# A nanobody against an ABC transporter ATP-binding domain: design review

The binder covers a patch of its target where greasy side chains sit among positively charged ones, so both shape and charge matter. The target is an ATP-binding cassette domain-containing protein from Lachnospiraceae, and the binder is a nanobody, a single antibody domain that makes contact mainly through three loops, CDR1 to CDR3. Every structure and every binding outcome below was computed by a structure prediction model; nothing was measured in an assay.

Target sequence: MDTIIRMEHVSKSYQLGLKSIQALKDLDFTAERGEFVAIMGRSGSGKSTFLKIAGTLEDADEGKVWIGEKEIQTLSMQERCKMRQGSIGFVFQKYQLLPEYTIWDNVCMPLYIAHQNPDRDYIQQILERAGLWERRMDYPEELSGGEQQRVAIARAMAAKPEIILADVN

Starting nanobody sequence: QVQLQESGGGLVQPGGSLRLSCAASGDVSWIRLMGWYRQSPGKQRELVATINDDGSTYHVYSVKGRFTISRENAKNAWYLQMNSLKPEDTGVYYCHAILFNYGESWGQGTQVTVSS

Co-folded model of the target and the binder:
Amino acid sequence: MDTIIRMEHVSKSYQLGLKSIQALKDLDFTAERGEFVAIMGRSGSGKSTFLKIAGTLEDADEGKVWIGEKEIQTLSMQERCKMRQGSIGFVFQKYQLLPEYTIWDNVCMPLYIAHQNPDRDYIQQILERAGLWERRMDYPEELSGGEQQRVAIARAMAAKPEIILADVN
Amino acid sequence: QVQLQESGGGLVQPGGSLRLSCAASGDVSWIRLMGWYRQSPGKQRELVATINDDGSTYHVYSVKGRFTISRENAKNAWYLQMNSLKPEDTGVYYCHAILFNYGESWGQGTQVTVSS
């Protein structure tokens, strides 16, 4: 079984004026391919910081992080960007859809940004499972909140990521 | 949150050049895509060029070869170099950012007028 995320001794603090707030302290973590992991805790307990570090959106102050075989601390900004584009999908608690684009284009946006052609059969499959295939040419304002959330999830899956990071309640 | 501030617009003769600047502040490391849009009189706002977080660029056909989008990471600034300007390039130019959570930010717009 392959480890897909590994963290060793990860710490993260941030400054709020003169105060130092430690969001993570000496965290060890692993997840395997195909594993479902729930991170539980009240708002502000470090969950968002954990997800941002696991998603390579923020750097840890101390410790090491791997995604697959790649040690994130050794990657350039460009290398991290390419890895995120191909390996990591995100669903944020306060997701947003681009109102000027169709459902189809919203779902494909990670691929467009990465200058990649969508796998049309795959995109169709995920839209069908989300119950949105017939609405793919609609715009976000025509959808319910639940439908919009399903678009955001489909968007996170579009590049066939190995990891999906979701910050949900 | 990202705030965008454009500068560099103005009046220029046909065939001239102009360089637009977009300064970003706030959560700039979260910018996934930067773009320039323009709005000509009586028309809807249209895309001009984009640059993604790995540095790859896209330019629409009507400006390809004449305009170049670029960035300067040390200053958190993005530029649109506009060469060989034509009267049809006249309009208000907007800087635009898409963040990783697909939030959008727009600048205030800067007027570009190409007239003899």
């Amino acid at each position: 079984m392959d480890t897909i995320i590994r963290m060793e001794h990860v710490s993260k603090s941030y400054q709020l004026g003169l105060k130092s707030i430690q969001a993570l302290k000496d965290l060890d973590f692993t997840a395997e391919r195909g594993e479902f992991v729930a991170i539980m805790g009240r708002s502000g307990s470090g969950k968002s910081t954990f997800l941002k570090i696991a998603g390579t959106l923020e750097d840890a102050d101390e410790g090491k992080v791997w995604i697959g075989e790649k040690e994130i601390q050794t990657l350039s900004m460009q290398e991290r960007c390419k890895m995120r584009q191909g390996s990591i999908g995100f669903v944020f608690q306060k997701y947003q859809l681009l109102p000027e684009y169709t459902i189809w284009d919203n779902v494909c946006m990670p691929l467009y940004i990465a200058h990649q052609n969508p796998d049309r059969d795959y995109i169709q499959q995920i839209l069908e499972r989300a119950g949105l295939w017939e609405r793919r040419m609609d715009y976000p304002e025509e959808l319910s909140g639940g439908e919009q959330q399903r678009v955001a999830i489909a968007r996170a899956m579009a590049a066939k990521p190995e990891i999906i990071l979701a910050d949900v309640n | 949150q990202v705030q965008l501030q454009e500068s560099g617009g103005g009046l220029v003769q046909p065939g001239g050049s102009l360089r637009l600047s977009c300064a970003a502040s706030g959560d700039v490391s979260w910018i996934r895509l930067m773009g320039w849009y323009r709005q000509s009189p009586g028309k809807q706002r249209e895309l001009v060029a984009t640059i993604n977080d790995d540095g790859s660029t896209y330019h629409v056909y009507s400006v390809k070869g004449r305009f170049t989008i670029s960035r300067e990471n040390a200053k958190n600034a993005w530029y649109l170099q506009m060469n060989s300007l034509k009267p049809e390039d006249t309009g208000v130019y907007y800087c635009h950012a898409i963040l990783f959570n697909y939030g959008e930010s727009w600048g205030q717009g800067t007027q570009v007028t190409v007239s003899s």

Residues are counted sequentially along each chain, not by an antibody numbering scheme.

On the target, Leu57, Phe92, Leu98, Met109 and Ile113 supplied most of the nonpolar surface, while Lys52, Lys82, Arg84 and Arg155 supplied positive charge. In the starting model, the binder's CDR1 placed Trp30 over Lys52, Leu57 and Phe92, and Arg32 and Leu33 against Ile113. In CDR2, Asn52 hydrogen-bonded to the backbone of Ile113, Asp53 touched Cys81 and hydrogen-bonded to Gln85, and Asp54 formed a salt bridge with Lys82. In CDR3, Ile98 and Glu104 lay against Leu98, Phe100 against Leu57 and Arg84, Asn101 against Phe92, and Tyr102 against Met109 and Arg155.

## 1. Asp54Leu, Asn101Arg and Tyr102His

The Asp54Leu, Asn101Arg, Tyr102His variant showed much reduced predicted binding to the target, and the template stayed as it was. The mutations replaced the CDR2 acid paired with Lys82 and two neighbouring CDR3 residues, one resting on Phe92 and the other on Met109 and Arg155. The model could not place the new side chains reliably, so their contacts cannot be read. Arg101 may have been costly because it brought a charge to aromatic Phe92, but the three mutations were not separated.

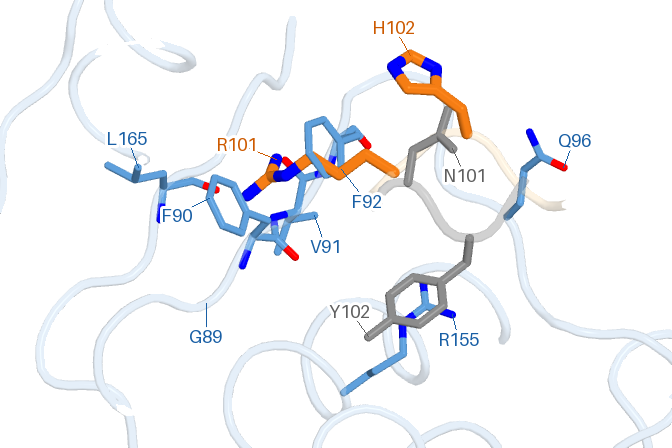
Asn101Arg and Tyr102His are laid onto the earlier design's pose, with the old side chains gray, the new ones orange, and target residues including Phe92, Gln96 and Arg155 blue. In every panel, a dashed line is a polar contact in that particular model; the text goes by what most predictions agree on, which may be fewer bonds.

## 2. Leu33Ile

As for Leu33Ile, the binder ended up with predicted binding about as good as before, and the template was kept. Leu33, in CDR1, lay against the target's Ile113, and Ile33 did the same. The likely reason is that the two side chains are nearly equal in size and both nonpolar. Nearby, Ser29 gained a hydrogen bond to Glu58 and Asp54 one to Gln85, with no clear predicted benefit.

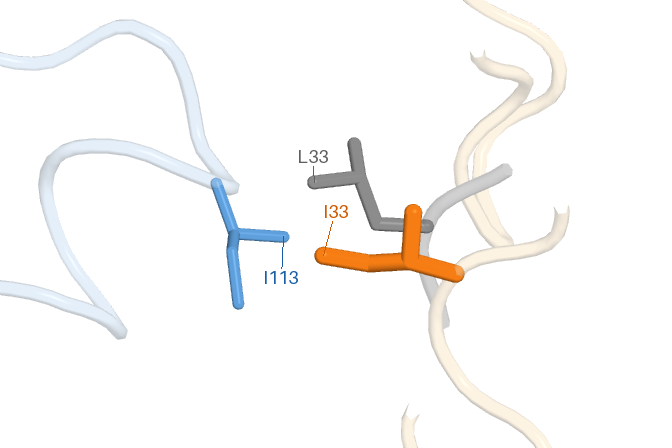
Leu33Ile is shown beside the target's Ile113.

## 3. Asp54Lys, Asn101Met and Gly103Leu

The binder bearing Asp54Lys, Asn101Met and Gly103Leu underperformed the template by a wide margin in the predictions, so the template did not change. Asp54 had been paired with the target's Lys82, Asn101 had rested on Phe92, and Gly103, also in CDR3, had only grazed Gln96. None of the replacements had a trustworthy position in the model. Lys54 would have put a positive charge where an acid had faced Lys82, and repulsion there is a plausible contributor. The part played by the two bulkier CDR3 residues remains unknown.

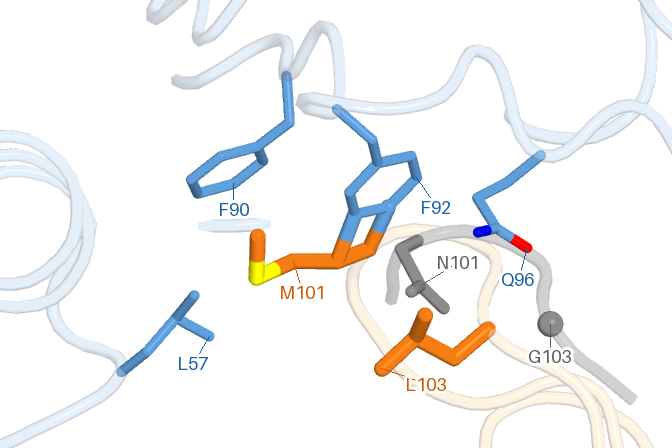
Asn101Met and Gly103Leu are shown near the target's Leu57, Phe90, Phe92 and Gln96.

## 4. Ser56Ala, Thr57His and Tyr102Arg

The Ser56Ala, Thr57His, Tyr102Arg variant showed much reduced predicted binding to the target, and the template was retained. Ser56 and Thr57, late in CDR2, made only slight contact with the target's His115, whereas Tyr102 lay on Met109 and Arg155. The variant's interface was not modelled with confidence. Replacing a neutral aromatic residue with a charged one beside Met109 may have hurt, though this round could not separate that mutation from the other two.

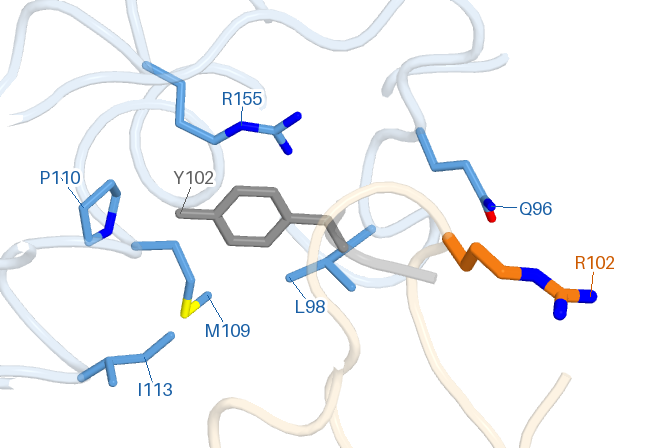
Tyr102Arg is laid onto the earlier design's pose, near the target's Leu98, Met109, Ile113 and Arg155.

## 5. Leu33Ile, Asp53Asn and Tyr102Asp

As for Leu33Ile, Asp53Asn and Tyr102Asp, the binder ended up binding far worse by prediction, leaving the template in place. Asp53 had touched the target's Cys81 and hydrogen-bonded to Gln85, and Tyr102 had covered Met109 and Arg155. No dependable contacts emerged for the replacements. Because Leu33Ile alone had been nearly neutral, suspicion falls on the other two mutations or on the combination. Asp102, like Arg102 before it, swapped a neutral ring for a charge, which may be the shared problem.

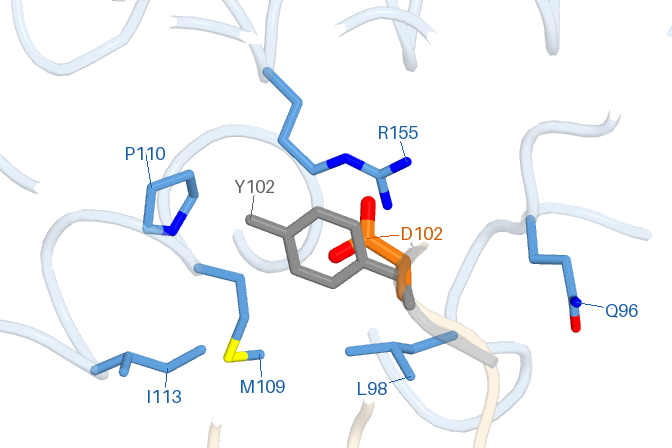
Tyr102Asp is laid onto the earlier design's pose, with the target's Gln96, Met109, Pro110 and Arg155 among the residues drawn.

## 6. Arg32Tyr, Asp54Arg and Gly103Pro

The binder bearing Arg32Tyr, Asp54Arg and Gly103Pro fell far short of the template in predicted binding and was not carried forward. Arg32 in CDR1 had rested on the target's Ile113, Asp54 had bridged to Lys82, and Gly103 had skimmed Gln96. The model gave no reliable arrangement for the new residues. As with Lys54, Arg54 would have set positive charge near Lys82, a likely source of repulsion. Neither Tyr32 nor Pro103 was tested alone, so their effects stay open.

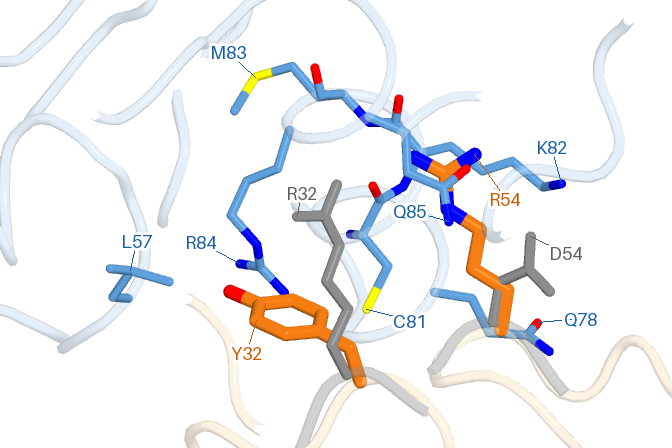
Arg32Tyr and Asp54Arg are laid onto the earlier design's pose, near the target's Cys81, Lys82, Arg84 and Gln85.

## 7. Tyr102Gln

The Tyr102Gln variant showed essentially unchanged predicted binding to the target, and the template stayed. Tyr102 had lain on the target's Met109 and Arg155 from CDR3; Gln102 gave up both and rested on Tyr95 instead. Elsewhere, Ser29 gained a hydrogen bond to Glu58, while the binder's Asp27 came close to that same acid, an unfavorable pairing of like charges. Gln102 is polar but uncharged, which may be why the site accepted it, although the contacts alone do not explain so even a result.

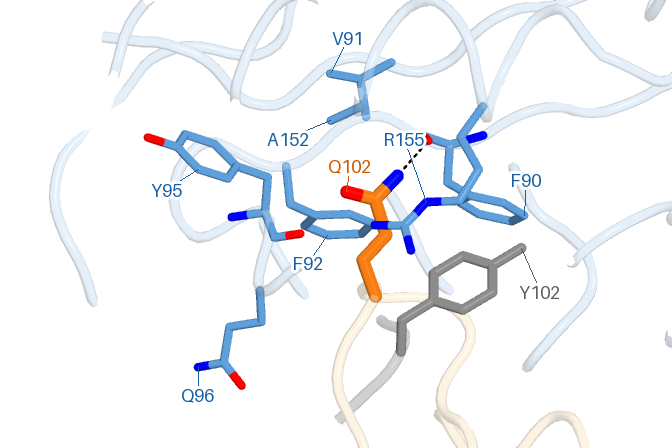
Tyr102Gln is shown near the target's Phe92, Tyr95, Gln96 and Arg155.

## 8. Tyr102Arg

As for Tyr102Arg, the binder ended up binding far worse in the predictions, and the template was unchanged. This was the CDR3 mutation seen in round 4, now on its own, so the large predicted loss belonged to it alone. Tyr102's contacts with the target's Met109 and Arg155 had no reliable counterpart in the new model. The comparison with uncharged Gln102 suggests that the charge, more than the loss of the ring, was what this spot could not absorb.

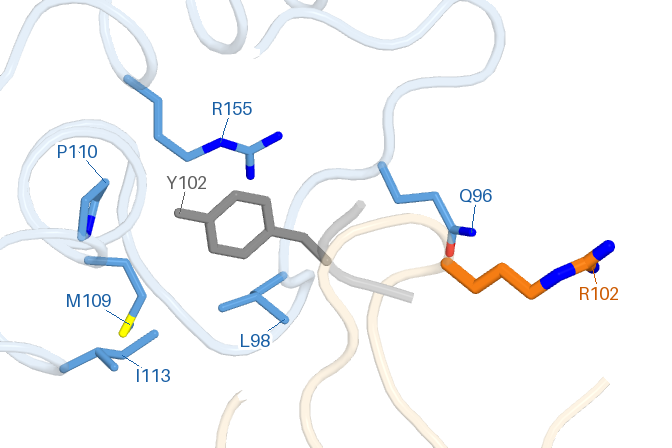
Tyr102Arg, as a single mutation, is laid onto the earlier design's pose near the target's Leu98, Met109, Pro110 and Arg155.

## 9. Asp54Leu

The binder bearing Asp54Leu outperformed the template in predicted binding and became the new template. In CDR2, Asp54 had formed a salt bridge with the target's Lys82. Leu54 surrendered that bridge but lay across Gln78, Cys81, Lys82 and Gln85 on the same helix. A nonpolar side chain probably suited this surface better than a single charge pair. Around it, Thr50 and Ser56 gained hydrogen bonds to His115, and Tyr58 came to rest on that histidine. The same mutation had been part of the losing set in round 1, so the trouble there probably involved its companions.

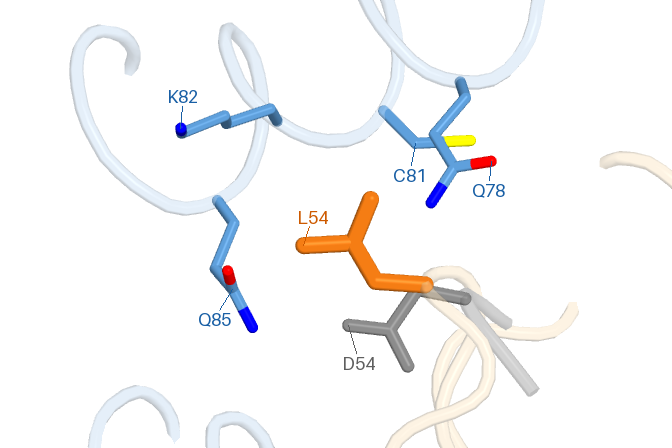
Asp54Leu is shown against the target's Gln78, Cys81, Lys82 and Gln85.

## 10. Trp30Asp, Arg32Glu and Glu104Gln

The Trp30Asp, Arg32Glu, Glu104Gln variant showed improved predicted binding to the target, and all three mutations entered the template. In CDR1, Trp30 had covered Lys52 and Phe92; Asp30 formed a salt bridge with Lys52, despite sitting near the like-charged Glu58. Arg32 had rested on Ile113, while Glu32 paired with Arg84. In CDR3, Glu104 had been close to the target's Glu100; Gln104 kept its contact with Leu98 and hydrogen-bonded to Glu100. The plain inference is better charge matching, with acids facing bases and one acid-acid clash removed. The share of each mutation is unknown.

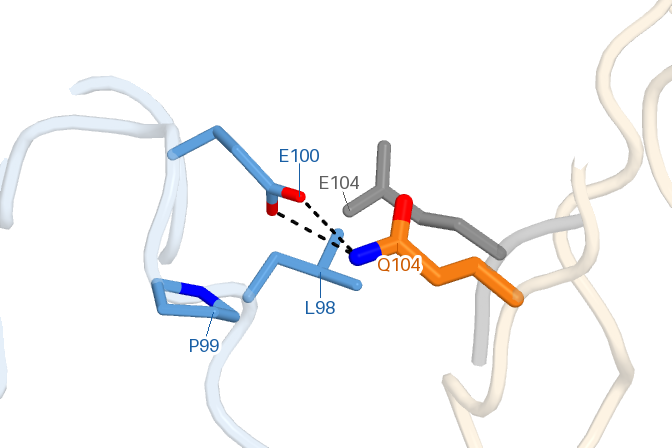
Glu104Gln is shown beside the target's Leu98, Pro99 and Glu100.

## 11. Leu33Ala, Phe100Leu and Asn101Asp

As for Leu33Ala, Phe100Leu and Asn101Asp, the binder ended up binding far worse by prediction, so the template from round 10 stood. Phe100, in CDR3, had reached Leu51, Lys52, Leu57, Arg84, Phe90 and Phe92 on the target; Leu100 kept only Leu57. Ala33 still touched Ile113, and Asp101 still touched Phe92 while gaining hydrogen bonds to Gln96. The salt bridges from Asp30 and Glu32 disappeared. The smaller, non-aromatic Leu100 probably left much of the pocket unfilled, though the other mutations may also have contributed.

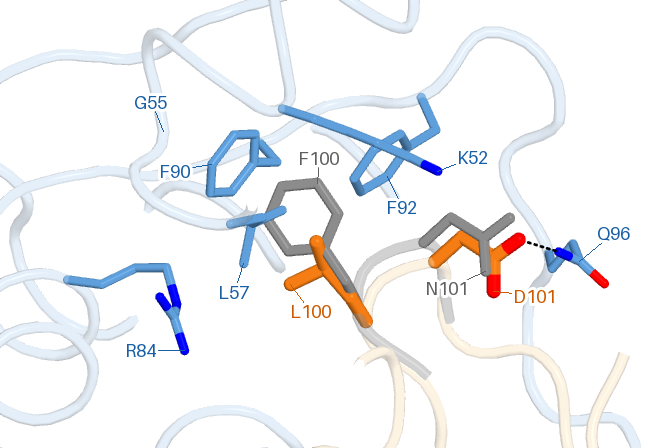
Phe100Leu and Asn101Asp are shown near the target's Leu57, Arg84, Phe90, Phe92 and Gln96.

## 12. Ser29Leu, Asn101Ile and Tyr102Leu

The binder bearing Ser29Leu, Asn101Ile and Tyr102Leu trailed the template by a wide margin in predicted binding and was set aside. Ser29 in CDR1 had only brushed the target's Leu57, Asn101 had rested on Phe92, and Tyr102 now spanned Phe92, Gln96, Met109 and Arg155. All three replacements were nonpolar, but none settled into a credible position. The contacts cannot say which one mattered, or whether the combination did.

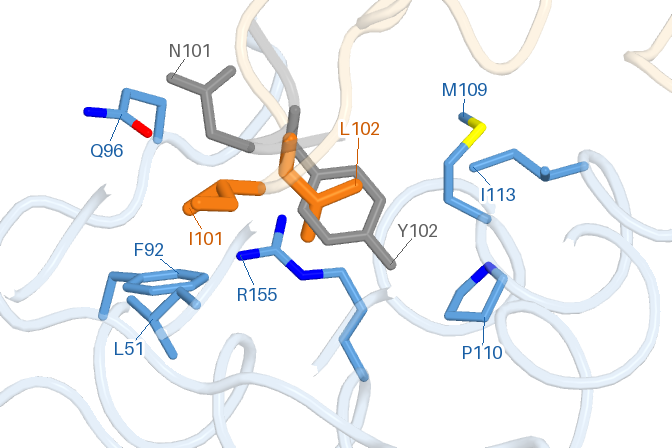
Asn101Ile and Tyr102Leu are shown near the target's Phe92, Gln96, Met109 and Arg155.

## 13. Glu32Gln, Leu54Lys and Phe100Leu

The Glu32Gln, Leu54Lys, Phe100Leu variant showed much reduced predicted binding to the target, and the template held. Gln32 lost the salt bridge with the target's Arg84 and turned to Ile113. Lys54 barely met Lys82 and Gln85, where Leu54 had covered Gln78, Cys81 and Lys82. Leu100 again retained only Leu57 from Phe100's broad set of partners. Lost charge pairing and lost nonpolar contact both fit the large drop, but their shares cannot be divided.

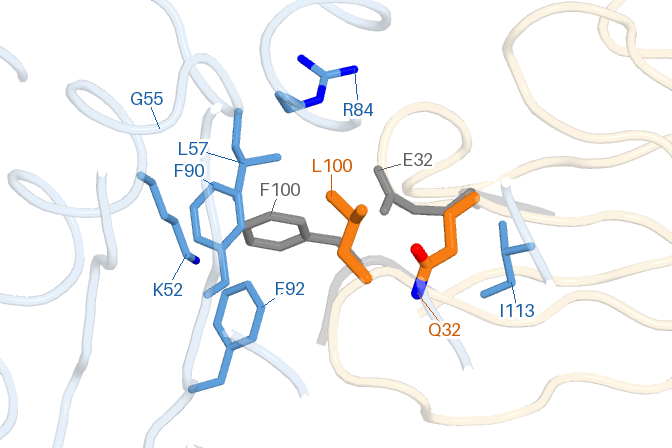
Glu32Gln and Phe100Leu are shown near the target's Leu57, Arg84, Phe92 and Ile113.

## 14. Asp53Gly, Leu54Tyr and Ser56Arg

As for Asp53Gly, Leu54Tyr and Ser56Arg, the binder ended up binding worse by prediction, a plain loss, and the template remained. All three sat in CDR2. Gly53 gave up the salt bridge that Asp53 had made with the target's Arg84. Tyr54 kept Leu54's contacts and added a hydrogen bond to the backbone of Ala114, and Arg56 still hydrogen-bonded to His115. Tyr58, however, lost its contact with His115. The larger side chains at 54 and 56 may have crowded this edge, but the contacts do not settle the matter.

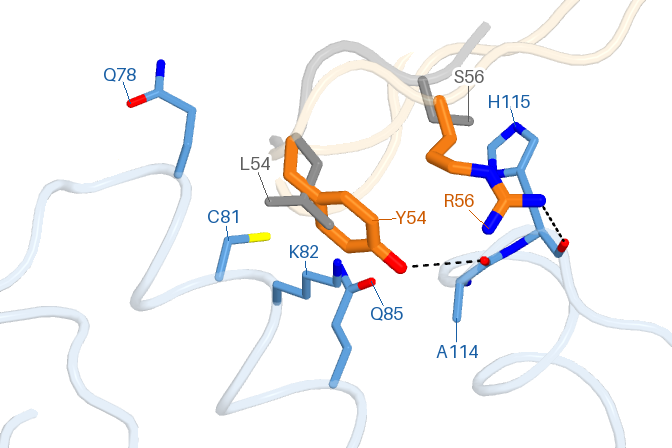
Leu54Tyr and Ser56Arg are shown near the target's Cys81, Lys82, Ala114 and His115.

## 15. Ser56Glu, Tyr58Arg and Asn101Arg

The binder bearing Ser56Glu, Tyr58Arg and Asn101Arg underperformed the template heavily in the predictions, so nothing was carried over. In CDR2, Ser56 had held the target's His115 through both its backbone and its side chain; Glu56 scarcely touched it. Arg58 stayed on His115 and bonded to its backbone. In CDR3, Arg101 kept Phe92 and added a hydrogen bond to Ser48 and a salt bridge with Asp167. Losing Ser56's hydrogen bonds is one likely cost, and the new polar contacts evidently did not make up the predicted deficit.

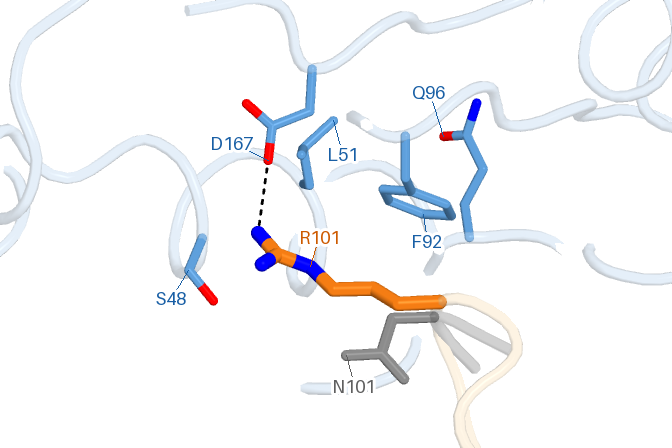
Asn101Arg is shown near the target's Ser48, Phe92, Gln96 and Asp167.

## 16. Tyr102Glu

The Tyr102Glu variant showed much reduced predicted binding to the target, and the template was kept. This single CDR3 mutation replaced a tyrosine resting on Phe92, Gln96, Met109 and Arg155, and the model found no dependable place for Glu102. An acid might have been expected to pair with Arg155, yet it fared as badly as Arg102 had. The likelier common factor is the cost of putting either charge beside nonpolar surface.

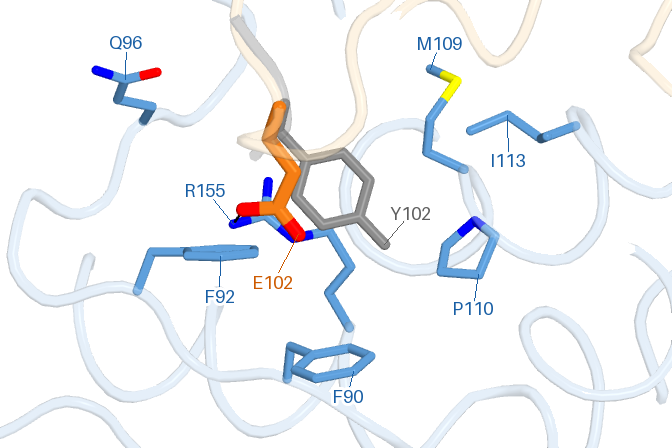
Tyr102Glu is shown near the target's Phe92, Gln96, Met109 and Arg155.

## 17. Ser29Arg, Leu33Arg and Phe100Leu

As for Ser29Arg, Leu33Arg and Phe100Leu, the binder ended up binding far worse in the predictions, and the template did not move. Arg29 found no lasting partner, and Arg33 still lay against the target's Ile113. Leu100 once more kept only Leu57, and the salt bridges from Asp30 and Glu32 were gone. Reduced filling of the pocket by Leu100 is a reasonable suspect, but two added positive charges near Lys52 and Arg84 could also have weakened the predicted interface.

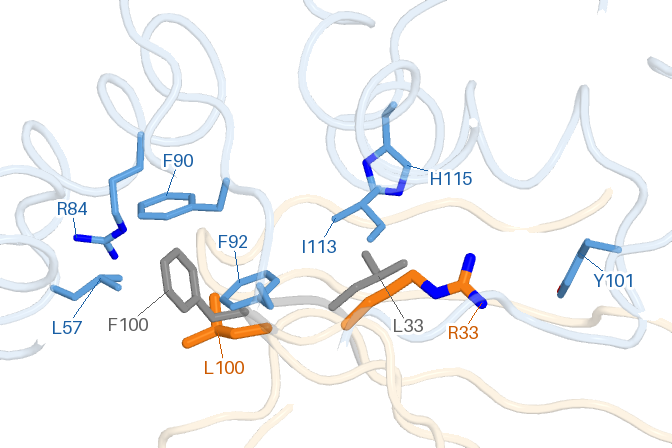
Leu33Arg and Phe100Leu are shown near the target's Leu57, Arg84, Phe92 and Ile113.

## 18. Thr50Asn, Asp53Gly and Asn101Gly

The binder bearing Thr50Asn, Asp53Gly and Asn101Gly outperformed the template in predicted binding and replaced it. In CDR2, Asn50 preserved Thr50's hydrogen bond to the target's His115, while Gly53 lost the salt bridge with Arg84 and most of its contact with Cys81. In CDR3, Gly101 only grazed Phe92 and Gln96. The listed contacts mostly shrank, so they do not explain the gain. Smaller residues at 53 and 101 may have eased the fit of their neighbours, but that is conjecture.

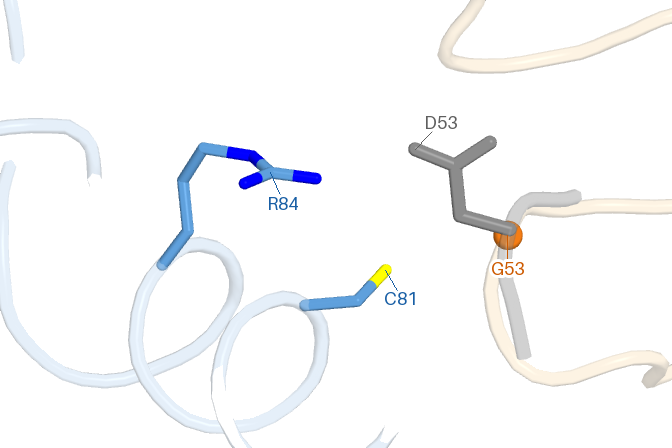
Asp53Gly is shown near the target's Cys81 and Arg84.

## The final design

The last template was the best design overall, and its predicted binding was far better than the starting nanobody's. It carried Trp30Asp, Arg32Glu, Thr50Asn, Asp53Gly, Asp54Leu, Asn101Gly and Glu104Gln, and its interface was modelled with confidence.

Final nanobody sequence: QVQLQESGGGLVQPGGSLRLSCAASGDVSDIELMGWYRQSPGKQRELVANINGLGSTYHVYSVKGRFTISRENAKNAWYLQMNSLKPEDTGVYYCHAILFGYGQSWGQGTQVTVSS

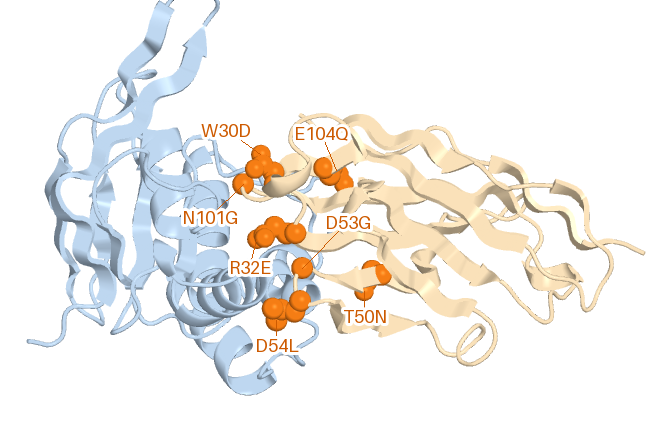
The whole final complex is shown with the target pale blue, the binder pale orange, and the side chains that differ from the start as orange spheres.

## What this target wants from a binder

The predictions favored an aromatic anchor, acids facing the target's bases, and a nonpolar residue in the middle of CDR2. Phe100 was the anchor, spread over Leu51, Lys52, Leu57, Arg84, Phe90 and Phe92. Leucine there appeared only in large losses, always with other mutations, so keeping phenylalanine is well supported but not proven.

Position 102 favored an uncharged residue. Tyrosine served in the final design and glutamine alone was nearly neutral on the starting design, while arginine and glutamate alone each brought a large predicted loss. Position 54 favored leucine against Cys81 and Lys82; lysine and arginine appeared only in heavily losing combinations, and tyrosine in a milder one.

In CDR1, the final design paired Asp30 with Lys52 and Glu32 with Arg84, which argues for acids there, though they arrived together. Position 33 called for a medium-sized nonpolar residue against Ile113: leucine and isoleucine were nearly interchangeable, and alanine and arginine were seen only in losing sets.

Around His115, Asn50, Ser56 and Tyr58 formed a polar edge best left alone, since every set that altered Ser56 lost. Gln104 suited the spot beside Leu98 and Glu100, where a neutral side chain avoids facing one acid with another. Glycine at 53 and 101 was compatible with the best design, but glycine at 53 also appeared in a losing set, so neither should be treated as a gain in its own right. Bulk at Gly103 was tried only within large losses and remains a risk rather than a settled fault.